Mutational analysis of a nanobody designed against HPr

The target is the phosphocarrier protein HPr from Actinomycetes, a small protein that relays phosphoryl groups in bacterial sugar uptake. The site is a patch of helices and adjoining loops, and the binder is a nanobody (VHH). Nothing here was measured: all structures and all effects on binding are computed predictions.

Target sequence: MAERKVSVTSEVGLHARPAATFVQTAAKAPFDVTVAKAGGQPVNAKSILSVLALDVRQGESIVIRADGDGAEELLDQLAQIASAS

Starting nanobody: QVQLVESGGGSVQAGGSLRLSCAASGRTSSIFLYAWFRQAPGKERENVAVIIVENGKPYYAESVKGRFTISRDNAKNTVYLQMNSLKPEDTAVYYCAADDGYRGGGISPYNADYWGQGTQVTVSS

Numbering is sequential along each chain, and all mutations are in the binder. Initially, binder F32 in CDR1 rests against target A16, R17 and A20, while E54 in CDR2 forms a salt bridge with R17. Framework N47, CDR2 V50 and Y59, and CDR3 I107 cover a hydrophobic patch formed by target I48, L49 and L52. Each variant is built on the running best and compared with it.

S30D, in CDR1, is favored by the calculation. Neither serine nor aspartate touches the target consistently, so the contacts do not explain why the added negative charge helps. This variant becomes the running best.

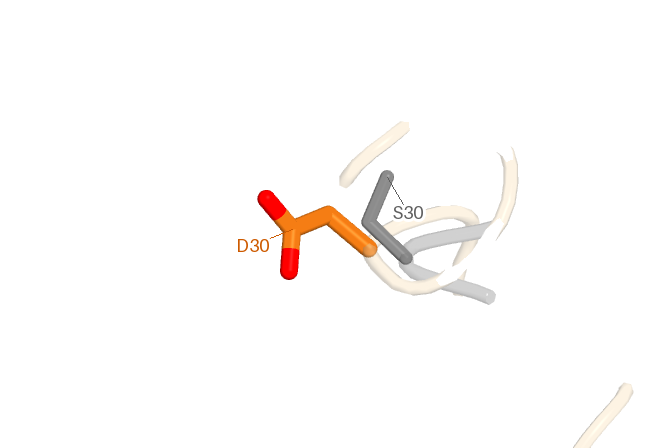
S30D, with no target residue near enough to draw; close-ups show the old side chain in gray, the new in orange and target residues in blue. The close-ups each come from a single predicted structure, whose polar contacts are dashed; the text goes by what most predictions agree on, which may be fewer bonds.

G104V, in CDR3, greatly reduces predicted binding. The glycine backbone hydrogen-bonds to target R57, whereas with valine the nanobody cannot be placed reliably. A branched side chain may crowd the site or restrict the loop's shape. G104 stays.

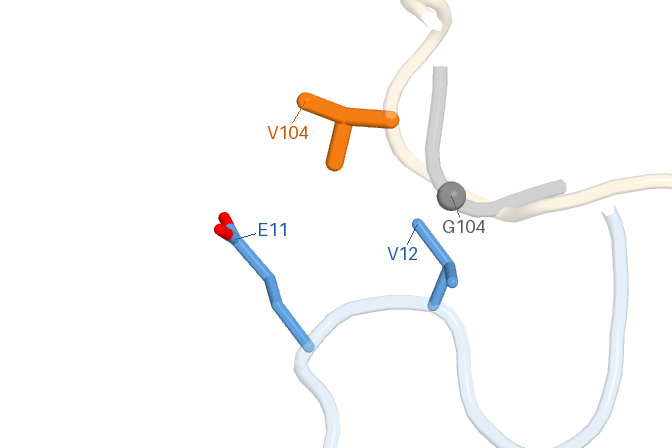
G104V beside target E11 and V12.

F32E with Y59F is strongly disfavored by the calculation. F32 lies against target A16, R17 and A20, and Y59 now meets V23 and I48; the variant has no dependable bound position. Glutamate could in principle pair with R17, but it offers little nonpolar surface for the alanines. The lost hydroxyl at 59 may also matter. Neither mutation is kept.

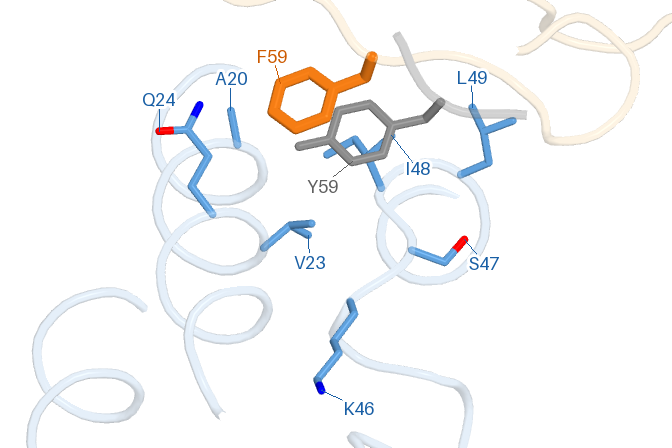
Y59F among target A20, V23, Q24, I48 and L49.

For L33F in CDR1 with G105A in CDR3, the predicted effect is strongly negative. L33 only grazes target I48 and L52, and the G105 backbone hydrogen-bonds to R57. Enlarging both leaves the binding geometry uncertain, perhaps for lack of room, and the pair is dropped.

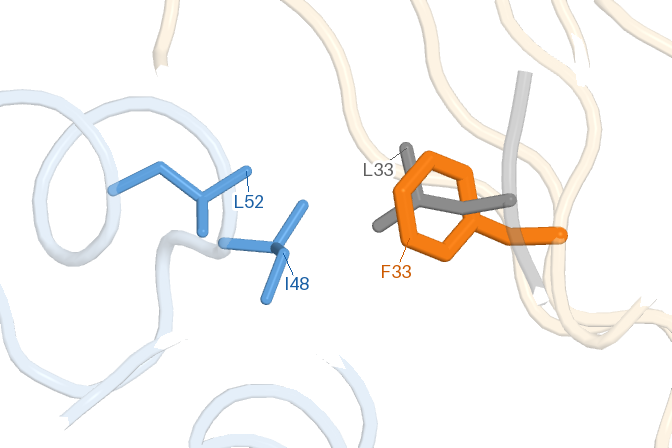
L33F near target I48 and L52.

F32Q with Y59A is predicted to be very harmful. This removes the rings that cover target A16, R17 and A20 on one side and V23 and I48 on the other, and no convincing complex emerges. Lost hydrophobic packing is a likely cause, so both aromatics stay.

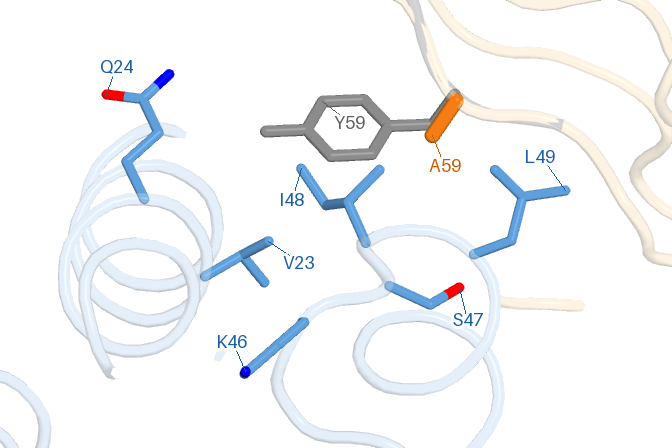
Y59A overlaid on the earlier pose, near target V23, I48 and L49.

With F32W alone, predicted binding falls sharply. Tryptophan keeps the aromatic character that phenylalanine brings to target A16, R17 and A20, yet the nanobody no longer docks reliably. The position seems to depend on size and shape as well as hydrophobicity. F32 is retained.

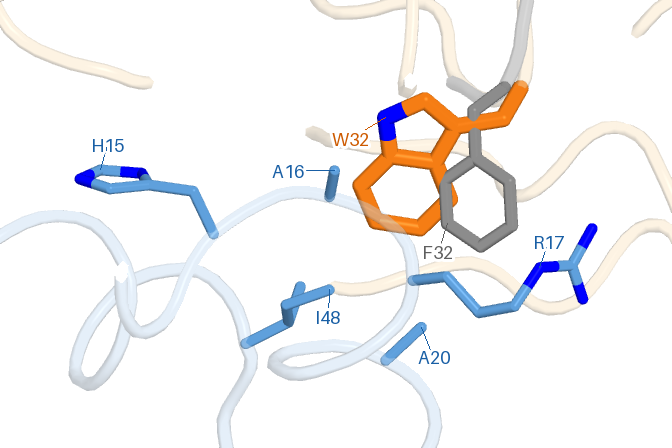
F32W overlaid on the earlier pose, near target A16, R17 and A20.

K57E in CDR2 with Y102L in CDR3 improves predicted binding. One reverses a charge and the other replaces a ring with a smaller aliphatic group, but neither position has a persistent target contact before or after. The gain is unexplained by contacts and cannot be assigned to either mutation. Both join S30D in the running best.

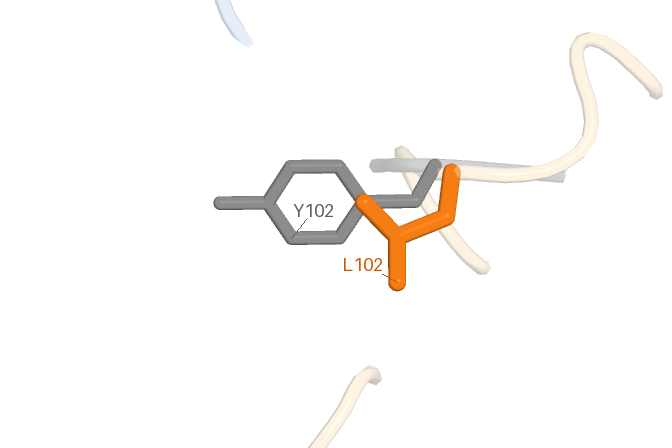
Y102L, with no target residue near enough to draw.

The calculation strongly disfavors Y59A with G106N. Y59 covers target V23 and I48, while G106 in CDR3 brushes H15 and R57; after mutation the complex is poorly defined. Alanine is probably too short to replace the ring, though asparagine could also disturb the loop. Both are discarded.

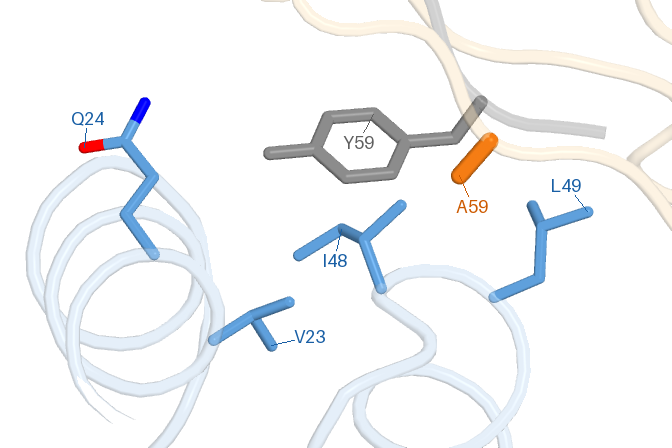
Y59A facing target V23, Q24, I48 and L49.

L33W with G105L has a large negative predicted effect. L33 makes slight contact with target L52, and G105 provides a backbone hydrogen bond to R57. As with the smaller enlargements at these positions, no trustworthy pose results, which again suggests crowding or loop strain. The running best stands.

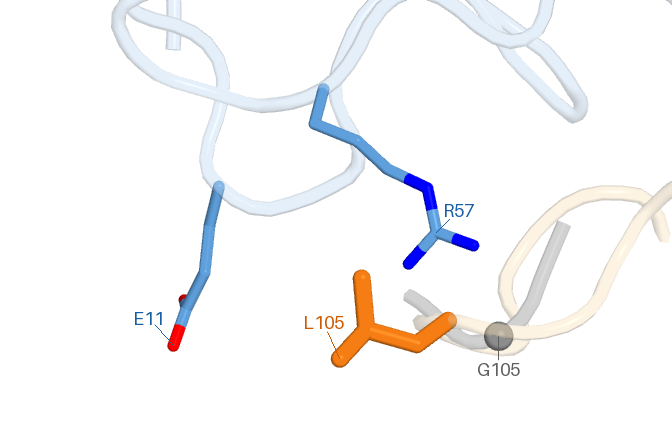
G105L near target E11 and R57.

Predicted binding is much reduced by L33G with G106S. The original residues only skim the target, L33 at L52 and G106 at H15 and R57, yet the variant's placement becomes uncertain. Such light contacts hardly explain this; the residues may instead support the loop conformations. Neither change is adopted.

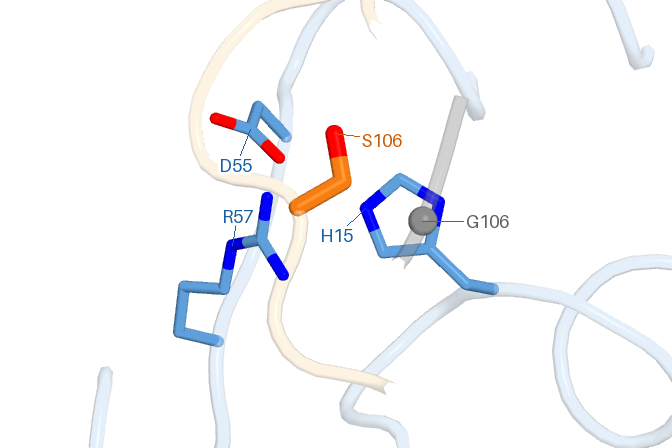
G106S overlaid on the earlier pose, near target H15, D55 and R57.

I31T in CDR1 with N111R in CDR3 is predicted to be helpful. Position 31 has no stable target contact in either form. N111 only grazes target R57, whereas the longer arginine forms a salt bridge with D55 and lies against R57 despite their like charges. Binder S108 and P109 also settle onto target D55 and A53. In exchange, V50 loses target I48, Y59 loses V23, and G105 loses its hydrogen bond to R57. The new salt bridge plausibly drives the gain, although N111R is not tested alone. Both mutations enter the running best.

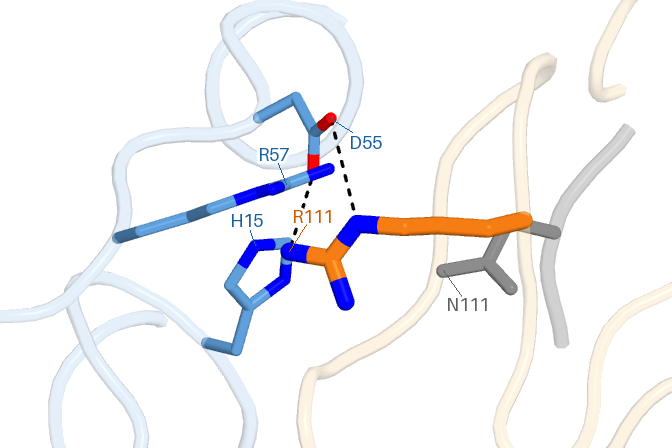
N111R beside target H15, D55 and R57.

G101D with L102V, both in CDR3, is heavily disfavored by the calculation. G101 lightly touches target V12 and A16, while aspartate contacts R17 and forms a salt bridge with it. Position 102 keeps a faint contact with V12 but loses that with E11. Binder V50, Y59 and I107 also regain target I48, V23 and L52, respectively. These added contacts do not account for the result, and they show that an extra salt bridge need not improve a prediction. The pair is not carried forward.

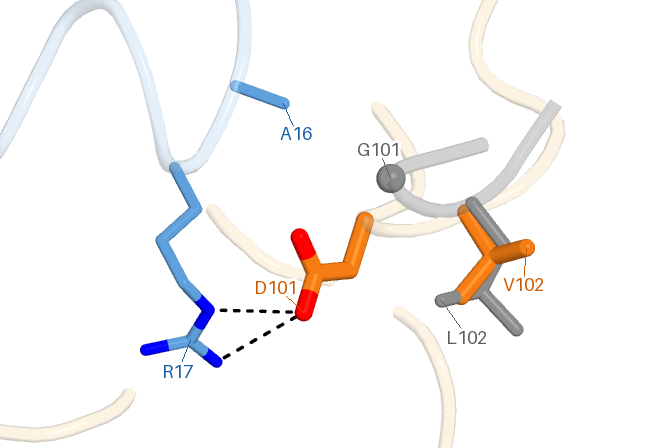
G101D and L102V, with target A16 and R17.

I52F in CDR2 with P109Y in CDR3 is predicted to do great harm. I52 just reaches target I48, and P109 sits against A53; with aromatics there, no clear binding mode remains. The rings may be too bulky, and removing proline may loosen CDR3. Both original residues stay.

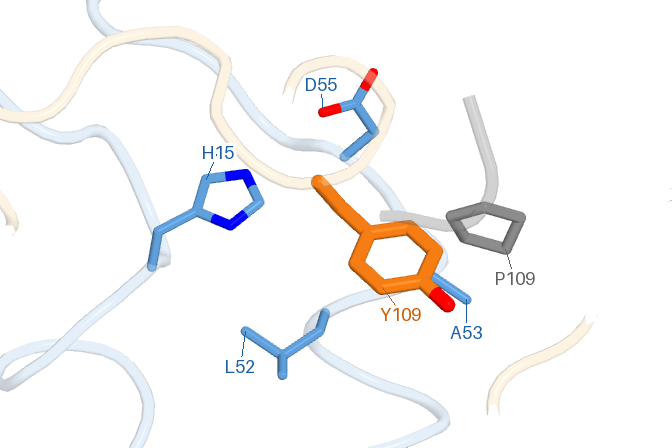
P109Y overlaid on the earlier pose, near target H15, L52, A53 and D55.

For G104A with G105Y, predicted binding drops steeply. The glycines now graze target V12 and H15, respectively, and their replacements add only marginal contacts, A104 with E11 and Y105 with V12. Binder V50 and Y59 recover target I48 and V23, but R111 loses both its salt bridge with D55 and its contact with R57. The new side chains may shift CDR3 enough to displace the arginine. The glycines are kept.

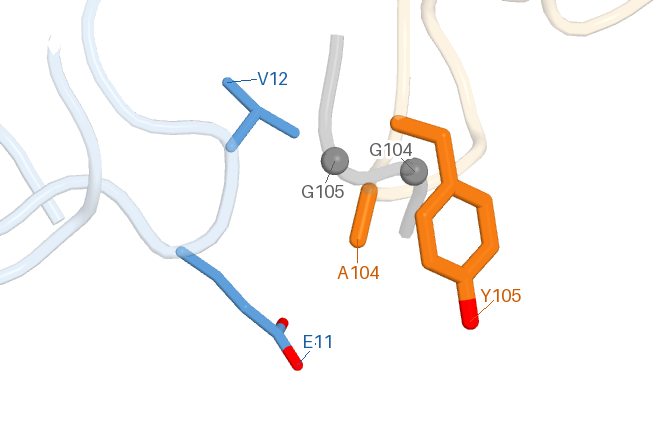
G104A and G105Y beside target E11 and V12.

F32K with G101R is strongly disfavored by the calculation. F32 covers target A16, R17 and A20, and G101 skims V12 and A16; the variant cannot be positioned with confidence. Losing the ring and bringing positive charges toward R17 are both plausible causes. The running best does not change.

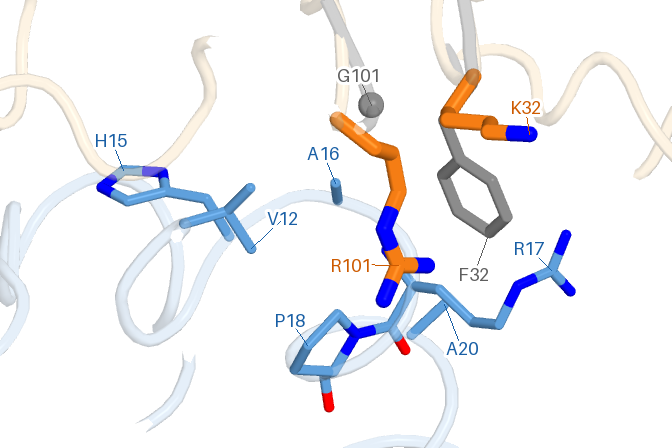
F32K and G101R overlaid on the earlier pose, near target V12, A16, R17 and A20.

The predicted effect of R103H with S108Y, both in CDR3, is strongly negative. R103 forms a salt bridge with target E11, and S108 fits against D55; the mutated nanobody has no well-defined pose. Histidine, shorter and mostly neutral, probably cannot maintain the bridge, and tyrosine may not fit where serine does. Neither is retained.

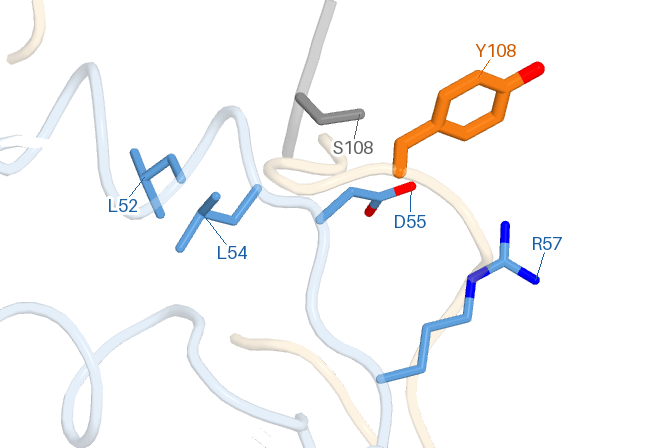
S108Y overlaid on the earlier pose, near target L52, L54, D55 and R57.

The best design overall carries S30D, I31T, K57E, Y102L and N111R. Its predicted binding is greatly improved over the start, and its interface is modelled with confidence.

Final nanobody: QVQLVESGGGSVQAGGSLRLSCAASGRTSDTFLYAWFRQAPGKERENVAVIIVENGEPYYAESVKGRFTISRDNAKNTVYLQMNSLKPEDTAVYYCAADDGLRGGGISPYRADYWGQGTQVTVSS

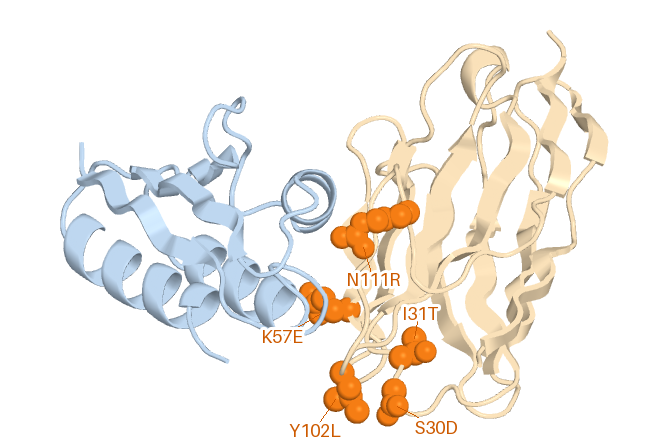
The final complex, with the target in pale blue, the binder in pale orange and side chains that differ from the start as orange spheres.

Against this target, the predictions favor a hydrophobic center bordered by complementary charges. Binder F32 covers target A16, R17 and A20, and even tryptophan is a poor substitute. Y59 supplies a ring for target I48, while N47 and V50 meet L49. Around them, acidic E54 pairs with target R17, and the long, basic R103 and R111 reach target E11 and D55. In CDR3, I107 makes a backbone hydrogen bond to target H15, and the compact S108 and P109 fit against D55 and A53.

The predictions argue against replacing F32, Y59, L33 or R103, adding side chains to the glycines at 101 and 104 to 106, and putting aromatics at 52, 108 or 109. Of these changes only F32W and G104V are tested singly, so the other cautions rest on paired mutations. Positions with no steady target contact, such as 30, 31 and 57, appear more open to change.